Reading a minibinder's interface with a plant ADP-ribosyl cyclase

The target is an ADP-ribosyl cyclase/cyclic ADP-ribose hydrolase from Pentapetalae, possibly a single domain of it: MASTSTQIASSSYSYSTHGYDYDVFLSFRGEDTRKNFTDHLYSALVANGVRTFRDDEELERGEIITTELLDAIEKSKIFIVVFSKYYAHSKWCLNELVKIVDRLMVMRHTVLPIFYHVEPSEVRKQTGSYGEAFVNHEQDVDVEKEKVEKWKAALREAGNISGWHLHNQ

The starting design is a 68-residue minibinder: MSEETIELLVKLLIAALSVFLPGGEEAEKRKKELVKEAKEKLENPEIAYGFVLKVNPNIRIGVDVMKN

Folding the sequences together gives this model.
Amino acid sequence: MASTSTQIASSSYSYSTHGYDYDVFLSFRGEDTRKNFTDHLYSALVANGVRTFRDDEELERGEIITTELLDAIEKSKIFIVVFSKYYAHSKWCLNELVKIVDRLMVMRHTVLPIFYHVEPSEVRKQTGSYGEAFVNHEQDVDVEKEKVEKWKAALREAGNISGWHLHNQ
Amino acid sequence: MSEETIELLVKLLIAALSVFLPGGEEAEKRKKELVKEAKEKLENPEIAYGFVLKVNPNIRIGVDVMKN
Repeated sequence: MASTSTQIASSSYSYSTHGYDYDVFLSFRGEDTRKNFTDHLYSALVANGVRTFRDDEELERGEIITTELLDAIEKSKIFIVVFSKYYAHSKWCLNELVKIVDRLMVMRHTVLPIFYHVEPSEVRKQTGSYGEAFVNHEQDVDVEKEKVEKWKAALREAGNISGWHLHNQ
Repeated sequence: MSEETIELLVKLLIAALSVFLPGGEEAEKRKKELVKEAKEKLENPEIAYGFVLKVNPNIRIGVDVMKN
């Protein structure tokens, strides 16, 4: 019995022993974009047959990344990250992003950042609202400095995924 | 980048652009222009890292094209 992705053109009906469970993983700050953008994007993707994982931010349980979330990240082919004004104010979003970027560096996953009413440089360099978020994080006695640096590095990588800044220099 | 990945990225861009550019004839024209730009860049072997699509002044979509 052949096993592959769910695409009809590449395989027969069978379970898949490898490949991806999701075509797309959506990372976003629900408070910023759920009603205005992310719900609409999710609906459009599903309507077009795109298997999409959407982390339900309303089920956030502090800062602990769940096994389900880690599994979804491991089994997703493309990552859409919606960088909105207050994305970096969420420790959950930042922890998730670190995991996404770690996968990109090892497994060559594709990331598609959407800069939603923010400049790519604000994300990459942590300026504007992103800078304000890190003033708060750096003052938080419960947050280790190494974790803050990992968050900053992940934003720098995700904000520079296109190579846009290096190419224009 | 594989043909399958390019096809999926194009599908994703069309879905995202439909959310950002709703409406009639002008919106469809703009979407087609952006999709064409993206496809040309995705298929261009000289682009080794990525590019950014400027949808409007407030929204940009980055596309990672890293290959090995």

The binder's first helix lies against a largely nonpolar target surface that includes Val24, Phe37, Leu45, Val50, Ile78 and Leu112. Its second strand runs alongside the target's Val111 to Phe115, joined by backbone hydrogen bonds, while its first strand meets the target's Ser162. Every structure and binding outcome here is computed, and none is measured. Each step makes substitutions in the running best, initially the starting design.

Suppose a colleague expects Phe51Asp with Ile59Glu to weaken binding. Do the predictions agree? Yes, by a wide margin. The binder's Phe51, in the first strand, shares a backbone hydrogen bond with the target's Ser162, and its Ile59, in the second, rests against the target's Tyr116. The variant has no reliable placement. Trading two hydrophobic side chains for charges may cost packing or strand stability, but we cannot separate their effects.

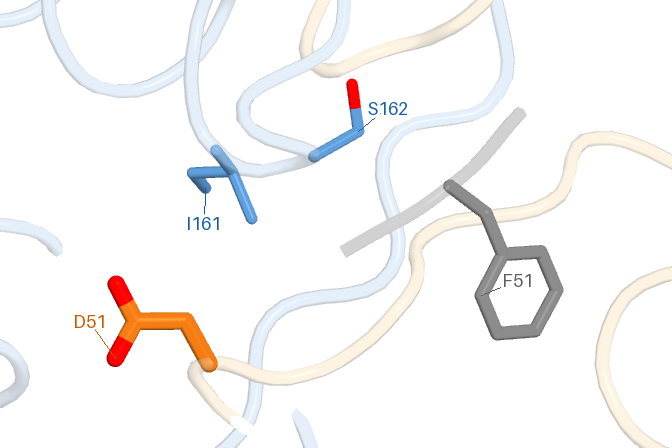
Phe51Asp near the target's Ile161 and Ser162, overlaid on the earlier pose, with the old side chain gray, the new one orange and target residues blue. The close-ups each come from a single predicted structure, whose polar contacts are dashed; some don't hold up in repeat predictions, and the text doesn't count them.

What happens to predicted binding with Leu9Glu? It falls steeply. This helix leucine nestles against the target's Ile78, Thr110 and Leu112, and with glutamate no convincing complex emerges. A carboxylate probably pays heavily for giving up water on so nonpolar a patch.

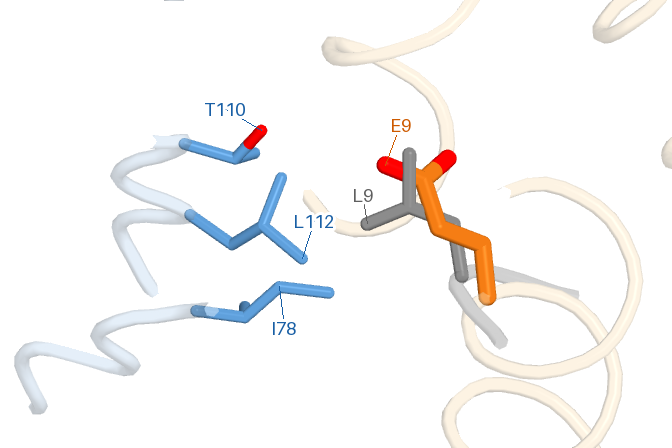
Leu9Glu with the target's Ile78, Thr110 and Leu112.

Consider Gly50Tyr with Val52Trp. Does the pair raise, lower or preserve predicted binding? It lowers it sharply. The binder's loop residue Gly50 only grazes the target's Ile161 and Ser162, and its strand residue Val52 just brushes Ser162. The variant's position is uncertain. Two large rings may crowd this edge: light contact need not mean spare room.

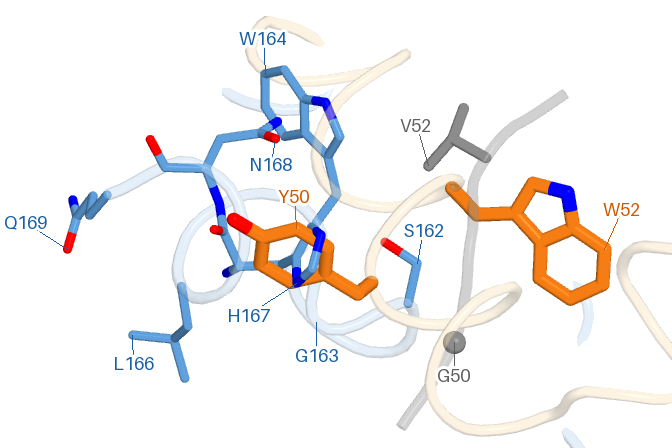
Gly50Tyr and Val52Trp overlaid on the earlier pose, near the target's Ser162, Trp164 and Leu166.

Does Leu12Trp with Val52Ser undermine the running best? Yes, predicted binding is far weaker, with no dependable pose. The binder's Leu12 sits in the helix among the target's Val24, Val50 and Ile78, where tryptophan may be too bulky. Serine also removes a strand-friendly valine near the target's Ser162, so either change could be responsible.

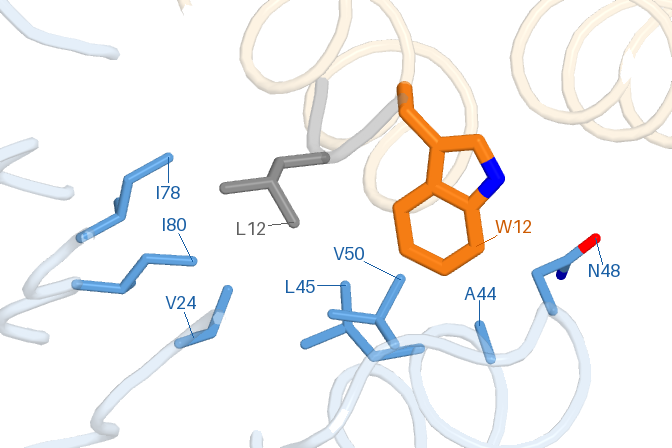
Leu12Trp among the target's Val24, Leu45, Val50 and Ile78.

Should we prioritize Gly50Asn with Arg60His? No, predicted binding drops a long way. The binder's Arg60, in the second strand, hydrogen-bonds to the backbone of the target's Phe115, lies against Phe115 and Pro120, and forms a salt bridge with Glu119. The variant cannot be placed with confidence. Histidine is shorter and mostly neutral, but losing the flexible loop glycine could matter as much.

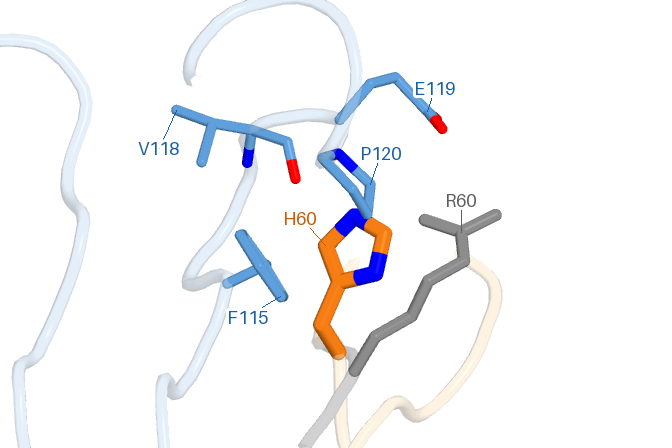
Arg60His overlaid on the earlier pose, with the target's Phe115, Glu119 and Pro120.

Our colleague expects Val19Ile with Phe20Gln to bind more poorly. Is that the prediction? Yes, much more poorly, and no clear arrangement emerges. In the binder's helix, Val19 touches the target's Phe37, His40 and Leu41, while Phe20 meets Phe37, Ile114 and Tyr116. Polar glutamine looks ill suited to those neighbors, though isoleucine's extra bulk may contribute.

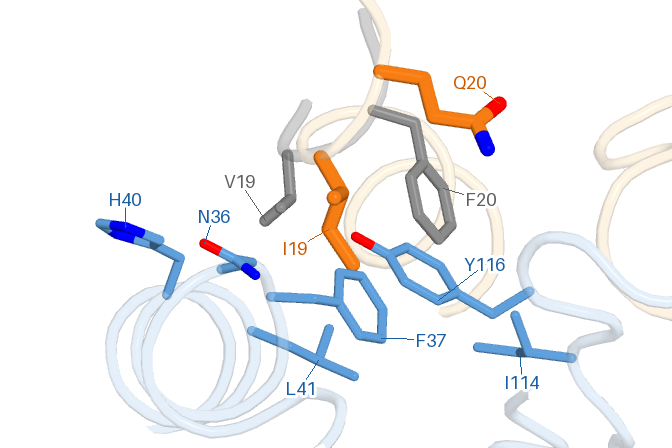
Val19Ile and Phe20Gln overlaid on the earlier pose, with the target's Phe37, His40, Ile114 and Tyr116.

Where does predicted binding go with Glu4Trp and Phe51His? Far down, leaving the pose in doubt. The binder's Glu4, early in the helix, has no lasting target contact, and Phe51 bonds to the target's Ser162 through backbone atoms that histidine also has. The contacts do not explain this loss.

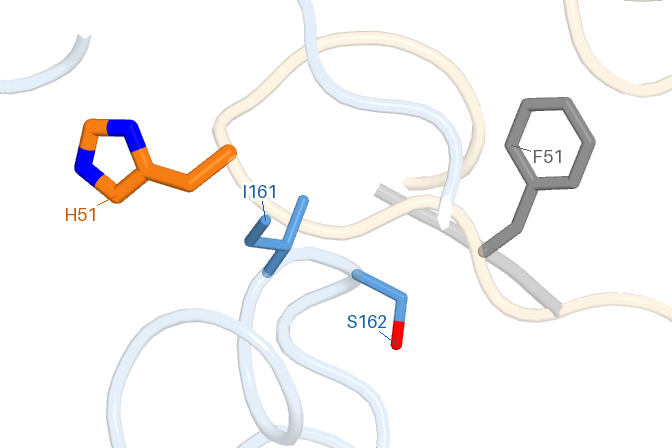
Phe51His overlaid on the earlier pose, beside the target's Ile161 and Ser162.

Take Leu8Ala alone. Does it raise, lower or preserve predicted binding? It lowers it greatly. The binder's Leu8 reaches from the helix to the target's Asp23 and Ile78, and the alanine variant finds no trustworthy fit. A methyl group covers less surface, though that alone need not account for so large a fall.

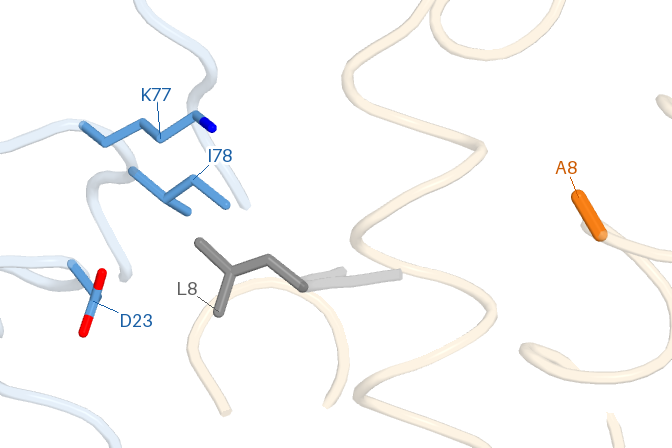
Leu8Ala overlaid on the earlier pose, with the target's Asp23, Lys77 and Ile78.

Does Val19Thr with Asp64Thr undermine what the running best does well? Yes, predicted binding is plainly weaker. The binder's Thr19 keeps the target's Phe37 but lets go of His40 and Leu41. In the second strand, Thr64 retains the backbone bond to the target's Val111 but loses the packing against Val111 and Ile161. The binder's Tyr49 also stops resting on the target's Gly163 and His167. Thinner packing is a plausible cause.

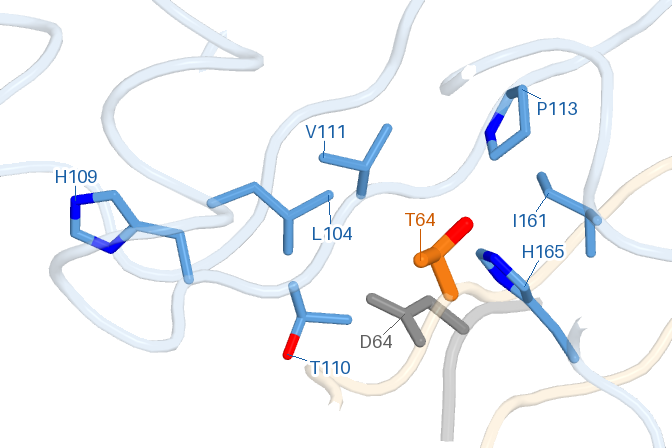
Asp64Thr with the target's Val111, Pro113 and Ile161.

Is Gly50Val with Asn68Ser worth making first? No, predicted binding declines. The binder's new Val50 does settle against the target's Ser162, but Ser68 gives up the terminal asparagine's contact with the target's Arg108. The binder shifts, losing packing from its Tyr49 to the target's Gly163 and His167, and from its Arg60 to the target's Phe115. The local gain apparently fails to cover these losses.

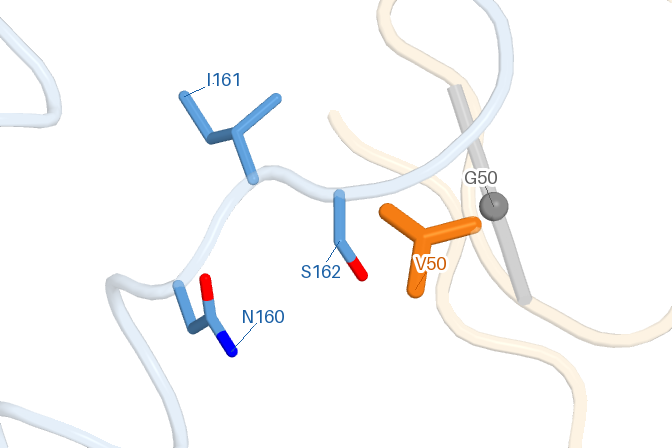
Gly50Val beside the target's Asn160, Ile161 and Ser162.

Our colleague suspects that Arg60Tyr weakens binding. Do the predictions bear that out? No, predicted binding is stronger, and this becomes the running best. The binder's Tyr60 keeps the backbone bond to the target's Phe115 and the contacts with Phe115 and Pro120. In place of the salt bridge, it lies against the target's Glu119 and hydrogen-bonds to it. A rigid ring with a polar tip seems to suit this mixed surface, even though the binder's Val19 no longer packs against the target's Leu41, nor its Tyr49 against His167.

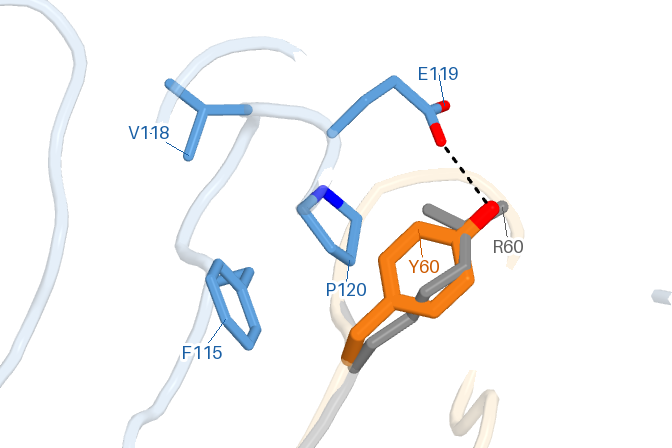
Arg60Tyr with the target's Phe115, Val118, Glu119 and Pro120.

What becomes of predicted binding with Leu8Ile and Gly50His? It plunges, and no credible pose remains. The binder's Leu8 now touches the target's Val50 as well as Asp23 and Ile78. Isoleucine branches nearer the backbone and may fit differently, while histidine adds bulk to the binder's loop. Every variant replacing the binder's Gly50 has fared worse, but always with a second substitution.

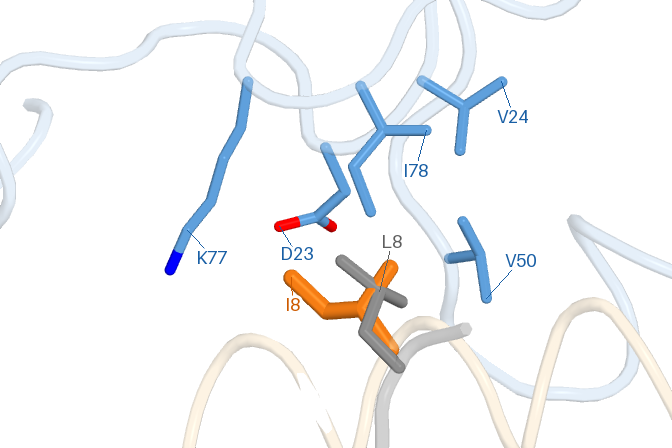
Leu8Ile with the target's Asp23, Val24, Val50 and Ile78.

Now consider Leu8Glu. Does it raise, lower or preserve predicted binding? It roughly preserves it, and the running best stays. Glu8 makes no persistent target contact, and the binder repositions. Its Met1 finds the target's Lys77, its Leu9 trades the target's Thr110 for Val24, and its Leu12 trades the target's Val24 and Val50 for Leu45. These new contacts may compensate. Leucine at position 8 is thus dispensable here, and the contacts leave unclear why alanine, tried before Arg60Tyr, fared so differently.

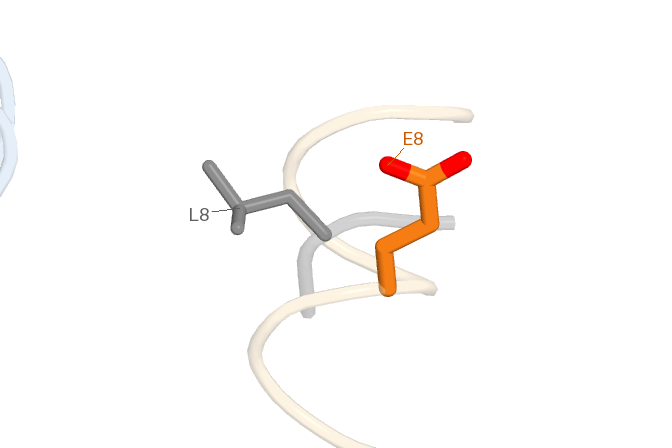
Leu8Glu with the old binder laid onto the new pose, and no target residue close enough to draw.

Does Leu9Arg with Val52Ile undermine the running best? Yes, predicted binding suffers badly. The binder's Arg9 merely skims the target's Leu112, abandoning Ile78 and Thr110, and Ile52 loses the contact that valine now makes with the target's Leu166. The binder moves toward the target's Trp164 and Leu166, but its Phe20 leaves the target's Ile114 and Tyr116, and its Asn58 loses a backbone bond to the target's His117. As with glutamate, charge at position 9 is a likely culprit, though it is not isolated here.

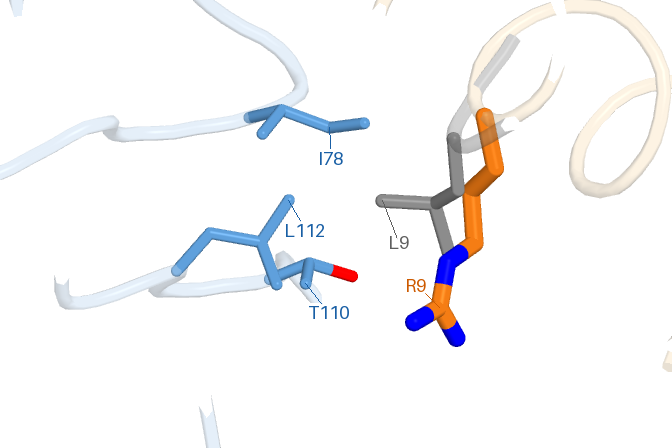
Leu9Arg with the target's Ile78, Thr110 and Leu112.

Should we prioritize Phe20Leu with Asn58Asp? Yes, predicted binding rises, and both substitutions join Arg60Tyr in the running best. The binder's Leu20 stays against the target's Phe37 and Tyr116 while releasing Ile114. In the loop before the second strand, Asp58 keeps asparagine's backbone bond and packing with the target's His117, which the binder's Ile59 now touches too. Leucine preserves nonpolar character, and aspartate may complement histidine, but neither can be credited alone.

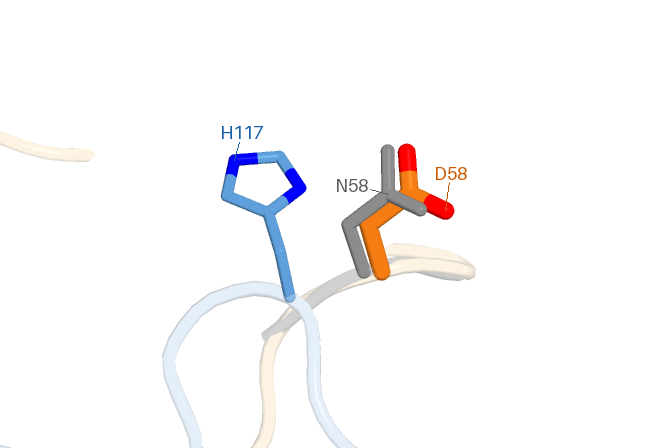
Asn58Asp beside the target's His117.

Our colleague expects Leu9Arg with Ala15Trp to bind more poorly. Is that how it computes? Yes, predicted binding is far poorer, with no settled pose. In the binder's helix, Leu9 contacts the target's Ile78 and Thr110, and Ala15 sits against the target's Leu45. Charge again lands on a largely nonpolar patch, and tryptophan may overfill alanine's space; either could do the damage.

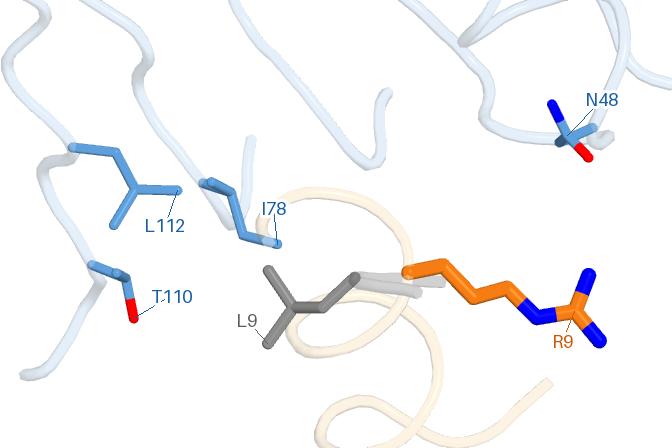
Leu9Arg with the target's Asn48, Ile78, Thr110 and Leu112.

The best design overall carries Phe20Leu, Asn58Asp and Arg60Tyr, and is predicted to bind far better than the start, with a confidently modelled interface: MSEETIELLVKLLIAALSVLLPGGEEAEKRKKELVKEAKEKLENPEIAYGFVLKVNPDIYIGVDVMKN

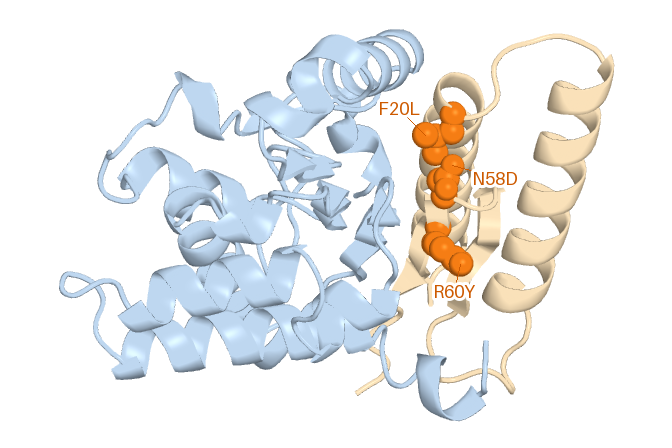
The final complex, with the target pale blue, the binder pale orange and side chains that differ from the start as orange spheres.

So what does this target want? The predictions favor a nonpolar helix face, with the binder's Leu9 against the target's Ile78 and Thr110, its Leu12 among Val24, Val50, Ile78 and Leu112, and its small Ala15 against Leu45. The binder's Val19 and Leu20 cover the target's Phe37, with Leu20 also reaching Tyr116. Position 8 is less clear-cut, accepting leucine or, with a shifted pose, glutamate.

They also favor backbone pairing from the binder's Asp58, Tyr60, Gly62 and Asp64 to the target's His117, Phe115, Pro113 and Val111, respectively. The binder's Ile59 and Ile61 supply nonpolar packing, and its Asp64 also hydrogen-bonds to the target's Ser162. Tyrosine at position 60, offering both a ring and a hydrogen bond, is the only gain traced to a single substitution.

Above all, the predictions argue against charge at binder position 9. More tentatively, because these changes came in pairs, they disfavor tryptophan at 12 or 15, polar side chains at 19, 20 or 59, and replacing the binder's Gly50, Phe51 or Val52.